# A nanobody against an Odoribacteraceae adhesin head GIN domain: mutations at the interface

The surface that the binder covers is a run of target loops beside a short helical stretch, where exposed hydrophobic side chains sit close to a cluster of acidic ones. The target is the auto-transporter adhesin head GIN domain-containing protein from Odoribacteraceae, and the binder is a nanobody. Every complex and every outcome below is computed, inferred from how a structure prediction model rates the interface; none is measured.

Target sequence: MKTILIISLLLLLQVDSKDCLKSADKIILKYAGFDLETIIEITPQHFDVAFTDDCYIKIYEDSIYINKILHLLKELKVQDRDSTFGINTRAKIEIYNAGKVCNIYLDQFTVLINGIEYKNTPELCAEFEKLQAKPLDD

Starting nanobody: QVQLQESGGGLVQAGGSLRLSCAASGYSLSIYNMGWYRQAPGKEREFVAAINRRGGTIYADSVKGRFTISRDNAKNTVYLQMNSLKPEDTAVYYCAARDGFLSPNGYWGQGTQVTVSS

Here is the predicted structure of the unmutated complex.
């Protein structure tokens, strides 16, 4: 009985952790570089202090690109419970919807959404890696 | 290139305080992210505190709540206020200026000794 309740609560937390992915009117990607070396680990709480002036930024307001990013986030699978805790943060996604913001933190291997760790994917990493090269048509 | 000189080190009893200064020349500190690092005998140099160009700060867990980094760009100087000092804070303290926040690449001062006696 308690085991079933605990499992149900954990499943509910997973759904609630991705609740901010239902829709967005703006998404901002912030990227410091997955291979960037720093002398200490950068926690999610320190990301903005560490990289405010030292990251690539992309703002999406078009529904096609917004929905692409939301789709990639919705498909993420929860991280193995035996994995190491915490991330060495190298990227951030800000999801804006109706005056609310949801902050998502990433390194190359892990995506943190509302306290739940998910496995990162090559496809999501590629969306950030595109930001390091300036487009020729820019 | 920027040149950094630390001062303010010395001998202090446990529980005491010291204020370190890092004076810069050659370039304005306003263009650099600044930090303090320390190296105890027989140990690798370790991070203590950093301050970005906008005044945001990060501290190592071992010094959080006891140490405060600050910058005064008008005086081209960075400070480390060290309170509630412990014998394990004994080390040579180095100031660093970096292009990227906490990047491995940067410019170092020559260091100032801090010794905390029990």
């Amino acid at each position: 009985m308690k085991t079933i309740l605990i499992i149900s609560l954990l499943l509910l937390l997973q759904v609630d952790s991705k609740d901010c992915l239902k829709s967005a009117d703006k998404i901002i990607l912030k990227y410091a570089g997955f291979d960037l070396e720093t002398i200490i680990e950068i926690t999610p709480q320190h990301f903005d202090v560490a990289f405010t002036d030292d990251c690539y930024i992309k703002i999406y307001e078009d529904s096609i690109y917004i929905n692409k990013i939301l789709h990639l986030l919705k498909e993420l699978k929860v991280q193995d419970r035996d994995s190491t805790f915490g991330i060495n943060t190298r990227a951030k996604i800000e999801i804006y919807n109706a005056g609310k913001v949801c902050n998502i933190y990433l390194d190359q291997f892990t995506v943190l959404i509302n306290g739940i760790e998910y496995k990162n994917t090559p496809e999501l990493c590629a969306e950030f890696e595109k930001l390091q090269a300036k487009p020729l048509d820019d | 290139q920027v040149q950094l000189q630390e001062s303010g080190g010395g001998l202090v009893q446990a529980g005491g305080s010291l204020r370190l200064s890092c004076a810069a020349s050659g370039y304005s500190l306003s263009i650099y992210n600044m930090g303090w690092y320390r190296q105890a005998p027989g140990k690798e140099r370790e991070f203590v505190a950093a301050i970005n160009r906008r005044g945001g700060t990060i501290y190592a867990d071992s010094v959080k709540g006891r140490f405060t980094i600050s910058r005064d760009n008008a005086k081209n100087t960075v400070y480390l206020q060290m309170n509630s000092l412990k014998p394990e804070d004994t080390a040579v303290y180095y100031c660093a200026a970096r292009d990227g926040f906490l990047s491995p690449n940067g410019y170092w001062g020559q260091g100032t000794q801090v010794t905390v006696s029990s």

Residues are numbered sequentially along each chain. In the starting model, the binder's CDR3 covers the target's hydrophobic strip: Phe101 rests on Val49 and Ala50, and Leu102 on Thr38 and Ile40, with a backbone-to-backbone hydrogen bond to Ile39. Pro104 lies against Glu37. In CDR2, Arg53 and Arg54 form salt bridges with the target's Asp54 and Asp53, Asn52 hydrogen-bonds to the backbone of Val49, and Ile58 covers His46 and Val49. Framework residues Tyr37 and Phe47 meet Ile39 and Ile40. This design is the first reference.

## 1. N52D, R98K, F101I

The first mutant changes three binder residues. Asn52 hydrogen-bonds to the backbone of the target's Val49, Arg98 grazes Ile39, and Phe101 covers Val49 and Ala50. After N52D, R98K and F101I, the binder is predicted to hold the target more loosely than the reference does, so the reference stands. The new side chains have no reliable modelled placement. Asp52 adds negative charge near an acidic patch, a possible cause, but the three mutations cannot be separated.

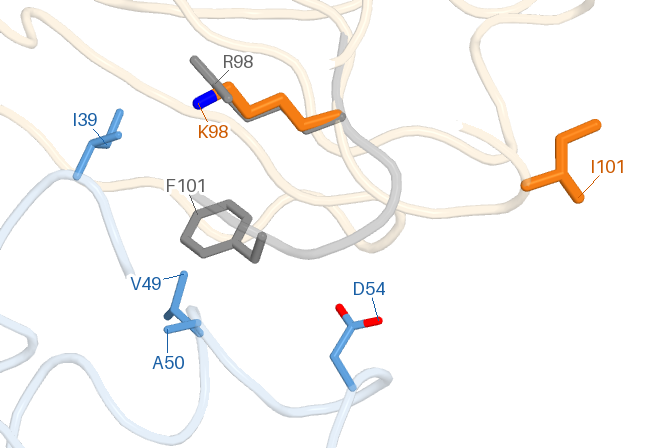
F101I and R98K laid onto the earlier design's pose, near target residues Ile39, Val49, Ala50 and Asp54, with the old side chains gray, the new ones orange and the target's residues blue. Only one of the repeated predictions is pictured each time, with dashes for its possible hydrogen bonds; some don't hold up in repeat predictions, and the text doesn't count them.

## 2. D99G, L102I, S103G

All three mutations fall in CDR3. Asp99 lies at the edge of the target's Asp54, Leu102 covers Thr38 and Ile40 while its backbone bonds to Ile39, and Ser103 makes slight contact with Glu37 and Ile39. The complex formed with the D99G, L102I, S103G mutant is likely looser than with the reference, which is kept. No new contacts can be read with confidence. Two side chains are cut back to glycine, which may cost contact, but the trial does not show which mutation matters.

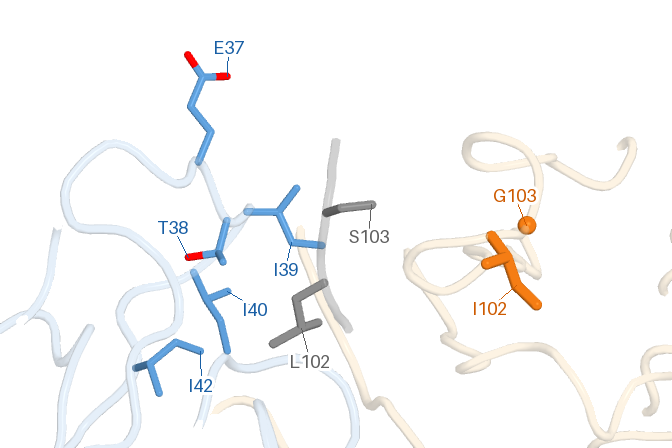
L102I and S103G laid onto the earlier design's pose, near target residues Glu37, Thr38, Ile39, Ile40 and Ile42.

## 3. N33P, N52R, S103Y

This mutant touches all three CDRs. Asn33 in CDR1 sits at the margin of the target's Asp54, Asn52 bonds to the backbone of Val49, and Ser103 lightly meets Glu37 and Ile39. With N33P, N52R and S103Y together, the binder's hold on the target is predicted to be weaker, and the reference does not change. The model leaves the replacements without a dependable position. Arg52 and Tyr103 are much larger than the residues they replace and may crowd the interface, though no single mutation can be blamed.

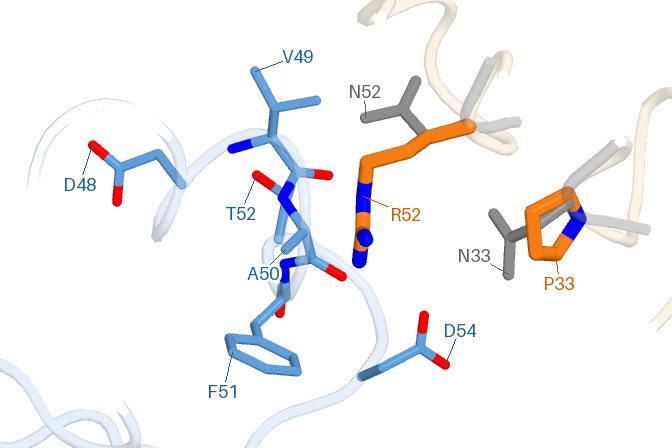
N52R and N33P laid onto the earlier design's pose, near target residues Asp48, Val49, Ala50, Phe51, Thr52 and Asp54.

## 4. G56I

Gly56, in CDR2, comes only just within reach of the target's Val49. The mutation puts a bulky hydrophobic side chain there. Set against the reference, the G56I mutant is predicted to be a weaker binder of the target, and it is not carried forward. Ile56 has no settled contacts in the model. Val49 is itself hydrophobic, so polarity is not an obvious problem; the added size is the likelier one.

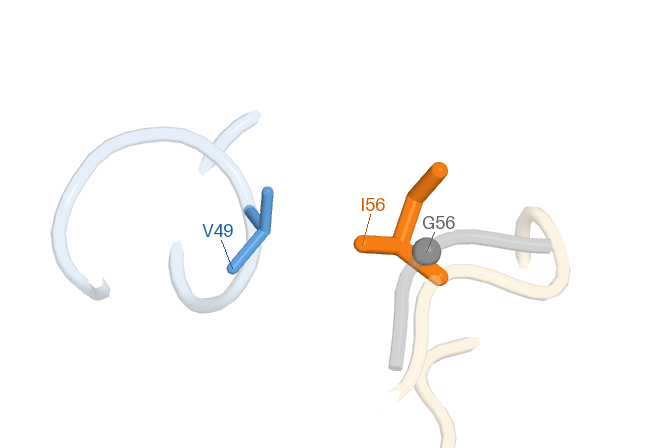
Close-up of G56I beside the target's Val49.

## 5. G56Q

The same glycine beside the target's Val49 is now replaced by a long, polar side chain. Modelled in complex with the target, the G56Q mutant is seemingly a weaker binder, so the reference remains in place. Again the new residue's contacts are unresolved. Isoleucine and glutamine differ in polarity but are both far larger than glycine, which suggests that this spot has little room for a side chain.

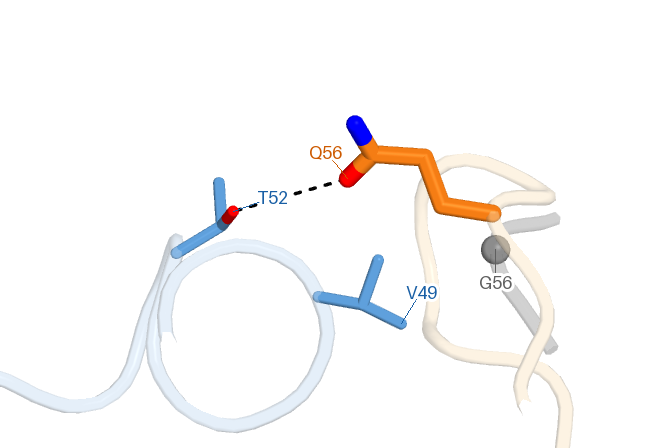
Close-up of G56Q near the target's Val49 and Thr52.

## 6. R53E

Arg53, in CDR2, forms a salt bridge with the target's Asp54. The mutation reverses its charge. The R53E mutant shows reduced predicted binding to the target, and the reference is retained. No trustworthy contact is modelled for Glu53. The likely reason is electrostatic: a favorable pairing gives way to a negative side chain facing the target's acidic Asp53 and Asp54.

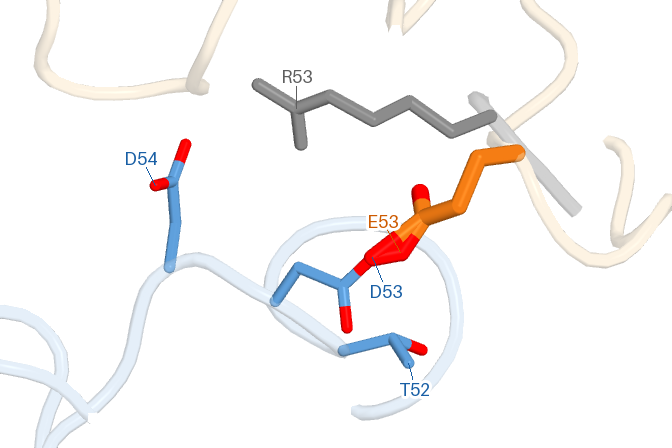
Close-up of R53E near the target's Thr52, Asp53 and Asp54.

## 7. D99R, G100Y, F101L

Three neighboring CDR3 residues change. Asp99 and Gly100 both skirt the target's Asp54, while Phe101 covers Val49 and Ala50. After D99R, G100Y and F101L, the binder is predicted to hold on to the target more tightly than the reference does, and this mutant becomes the new reference.

Arg99 now lies against the target's Asp137 and forms a salt bridge with Asp138. Tyr100 covers Leu36 and Asp54 and hydrogen-bonds to the backbone of Glu37. Leu101 keeps the contacts with Val49 and Ala50. Elsewhere, the binder's Asn33 gains a hydrogen bond to Asp54, Ile58 reaches Ala50, and Leu102 reaches Ile42. Positive charge facing acidic residues plausibly helps, but the gain belongs to the three mutations together.

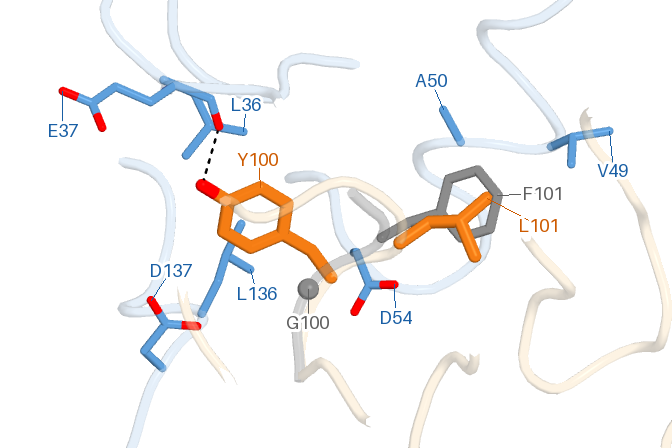
Close-up of G100Y and F101L near target residues Leu36, Glu37, Val49, Ala50, Asp54, Leu136 and Asp137.

## 8. G106S

Gly106 lies late in CDR3 and has no steady contact with the target. The complex formed with the G106S mutant is likely much looser than with the reference, which is unchanged. Ser106 has no confident placement either. Direct contacts do not explain so large a loss; a side chain where there was none may disturb the loop itself.

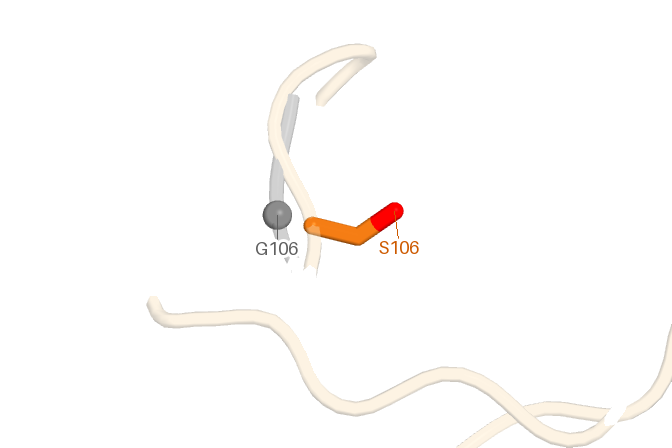
Close-up of G106S, with no target residue near enough to be drawn.

## 9. L29I

Leu29, in CDR1, makes no lasting contact with the target. The mutation exchanges it for a hydrophobic residue of the same size. In the L29I mutant, the binder's hold on the target is predicted to be about the same, and the reference is kept. Ile29 also stays clear of the target, which fits so mild a change.

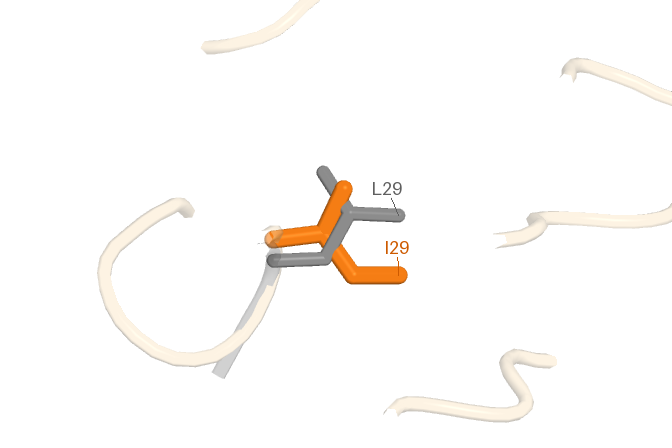
Close-up of L29I, with no target residue near enough to be drawn.

## 10. N52S, Y100Q, P104N

Asn52 bonds to the backbone of the target's Val49, Tyr100 covers Leu36 and Asp54 and bonds to the backbone of Glu37, and Pro104 rests on Glu37. Set against the reference, the N52S, Y100Q, P104N mutant is predicted to be a far weaker binder, and it is dropped. None of the three new residues is placed reliably. Gln100 lacks tyrosine's aromatic ring, one possible source of the loss, but the mutations are not tested apart here.

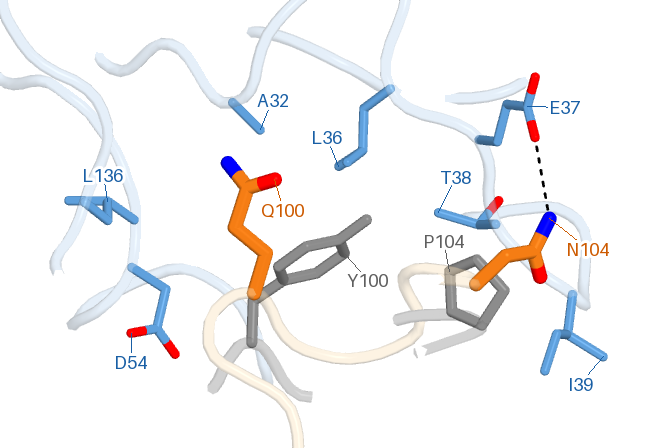
Close-up of Y100Q and P104N near target residues Ala32, Leu36, Glu37, Thr38, Ile39, Asp54 and Leu136.

## 11. P104M

Pro104, in CDR3, rests on the target's Glu37. The mutation offers a longer, flexible hydrophobic side chain. Modelled with the target, the P104M mutant is seemingly a weaker binder, so the reference holds. Met104 shifts to Ile39, and Arg53 gains a salt bridge with Asp53, but the binder's Tyr100 loses both Leu36 and its hydrogen bond to the backbone of Glu37. That lost tyrosine contact probably outweighs the gains.

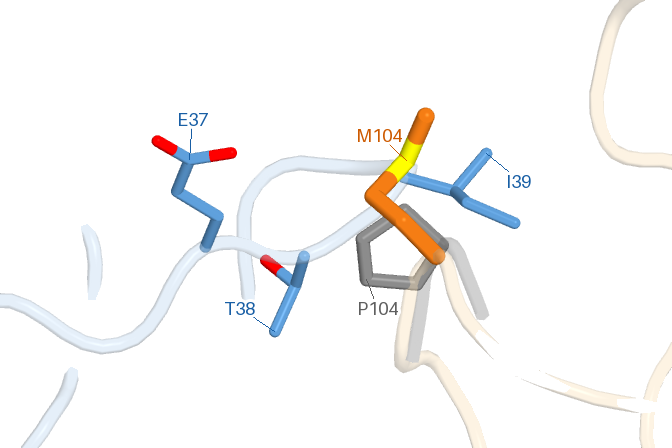
Close-up of P104M near the target's Glu37, Thr38 and Ile39.

## 12. L102I

Leu102 covers the target's Thr38, Ile40 and Ile42, and its backbone bonds to Ile39. Here L102I is tested alone. The mutant shows strongly reduced predicted binding to the target, leaving the reference as it was. Contacts around Ile102 cannot be assigned with confidence. Leucine and isoleucine match in size and polarity, so the difference probably lies in side-chain shape.

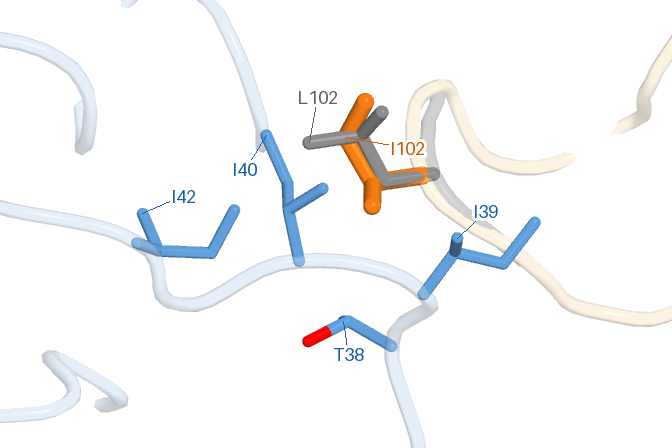
Close-up of L102I near the target's Thr38, Ile39, Ile40 and Ile42.

## 13. I31T

Ile31, in CDR1, has no steady contact with the target. The mutation makes the position smaller and more polar. After I31T, the binder is predicted to hold the target more tightly than the reference does, and the mutant becomes the reference. Thr31 makes no steady contact either, so the modelled interface does not explain the gain.

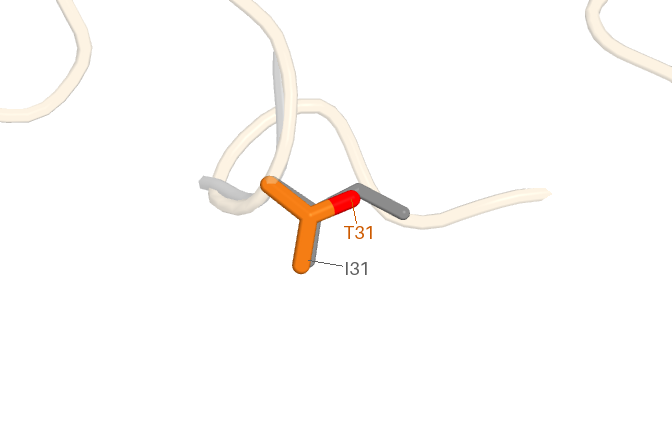
Close-up of I31T, with no target residue near enough to be drawn.

## 14. G106S

The glycine late in CDR3 is mutated again, now in the background that carries Thr31. It still has no steady contact with the target. The complex formed with this G106S mutant is likely much looser than with the reference, which stays. Ser106 is again without a clear placement. The result repeats across two backgrounds, consistent with a loop that does not tolerate the added side chain.

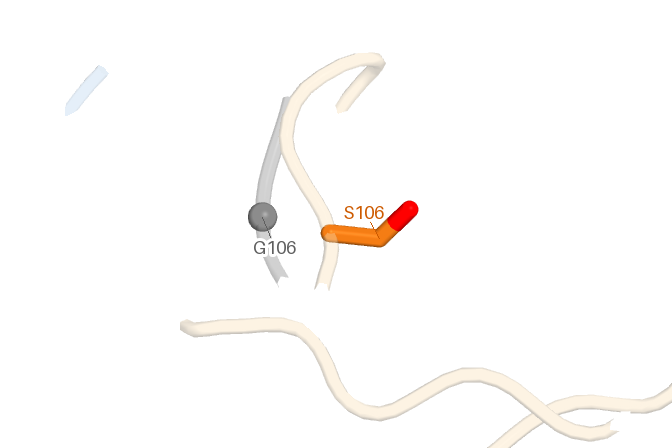
Close-up of G106S in the later background, with no target residue near enough to be drawn.

## 15. R98S

Arg98, at the start of CDR3, makes no steady contact with the target in the current reference. The mutation replaces a large, charged side chain with a small, neutral one. In the R98S mutant, the binder's hold on the target is predicted to be far stronger, and the mutant becomes the reference. Ser98 itself makes no steady contact. Pro104 gains Ile39, while Arg54 loses Thr52 and Ile58 loses Ala50. These small exchanges do not account for the size of the gain.

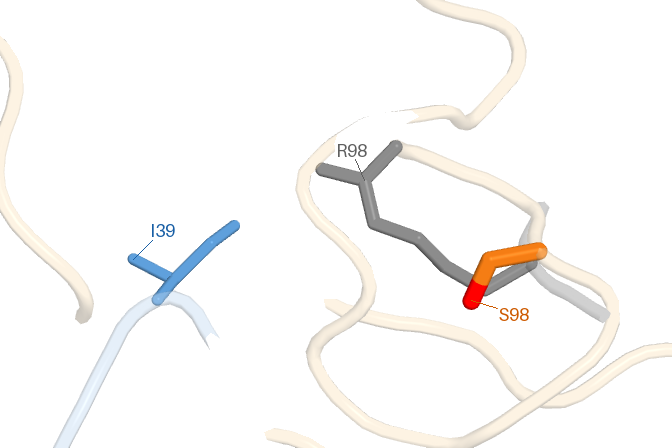
Close-up of R98S near the target's Ile39.

## 16. Y100G

Tyr100 now covers the target's Leu36, Glu37 and Asp54 and hydrogen-bonds to the backbone of Glu37. The mutation removes the whole side chain. Set against the reference, the Y100G mutant is predicted to be a weaker binder, and it is not adopted. Gly100 only grazes Asp54. Arg54 regains Thr52 and Ile58 regains Ala50, but these contacts apparently do not make up for the aromatic side chain.

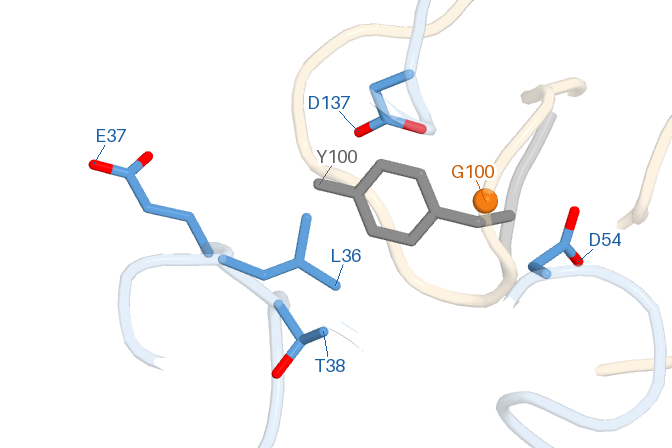
Close-up of Y100G near target residues Leu36, Glu37, Thr38, Asp54 and Asp137.

## 17. Y100R, L102A, S103G

Tyr100 has the contacts just described, Leu102 covers the target's Ile40 and bonds through its backbone to Ile39, and Ser103 lightly meets Glu37 and Ile39. Modelled with the target, the Y100R, L102A, S103G mutant is seemingly a far weaker binder, and the reference stands. Arg100 keeps Leu36 and Asp54 and bonds to the backbone of Asp54, but loses Glu37. Ala102 keeps only its backbone bond, and Gly103 only brushes Ile39. Arg54 and Ile58 regain Thr52 and Ala50. The smaller Ala102 covers less hydrophobic surface, a likely contributor among three inseparable mutations.

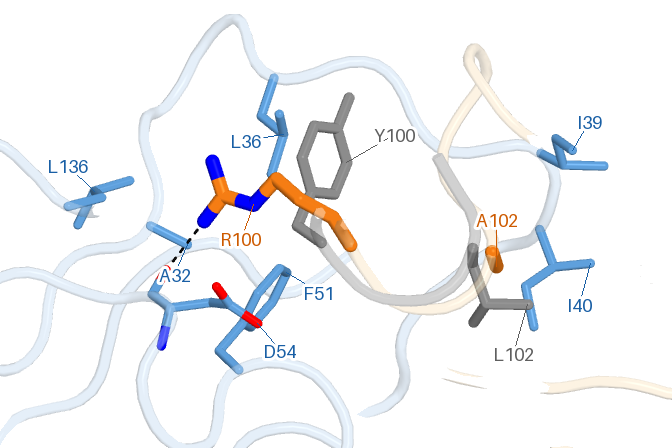
Close-up of Y100R and L102A near target residues Ala32, Leu36, Ile39, Ile40, Phe51, Asp54 and Leu136.

## The final design

The best design overall is the R98S mutant, which carries I31T, R98S, D99R, G100Y and F101L. It is predicted to bind far more strongly than the starting nanobody.

Final nanobody: QVQLQESGGGLVQAGGSLRLSCAASGYSLSTYNMGWYRQAPGKEREFVAAINRRGGTIYADSVKGRFTISRDNAKNTVYLQMNSLKPEDTAVYYCAASRYLLSPNGYWGQGTQVTVSS

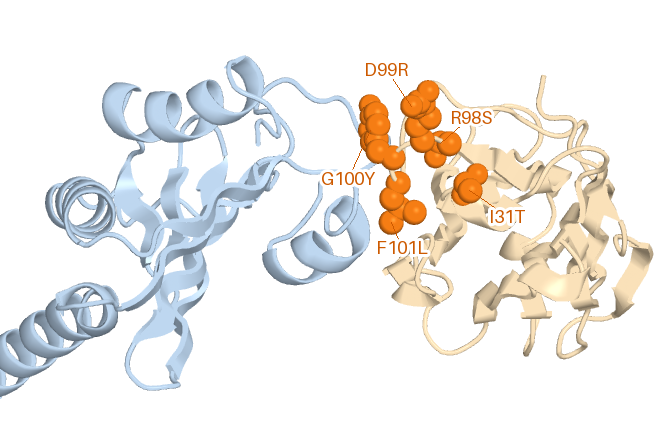
The whole final complex, with the target pale blue, the binder pale orange and the side chains that differ from the start shown as orange spheres.

## What this target wants from a binder

The predictions favor a CDR3 that lays hydrophobic and aromatic side chains along the target's loops. Position 102 needs leucine: isoleucine alone is predicted to be much worse, and alanine fares badly in company. Position 100 favors tyrosine, which covers Leu36, Glu37 and Asp54; glycine alone is weaker, and glutamine and arginine fail only within groups. Leu101 suits Val49 and Ala50, though it was never tested alone. Proline at 104 is preferred to methionine.

The acidic pair Asp53 and Asp54 calls for positive charge. Arg53 and Arg54 supply it, and reversing the charge at 53 is predicted to weaken binding. Asn33 adds a hydrogen bond to Asp54. Arg99 entered with a successful group, but its salt bridge is not among the final model's confident contacts, so its own value stays open. Asn52 appears worth keeping for its bond to the backbone of Val49, although every replacement there came with other mutations.

Side chains are best avoided at Gly56 and Gly106. Residues away from the target matter too: threonine at 31 and serine at 98 are both favored, for reasons the contacts do not reveal.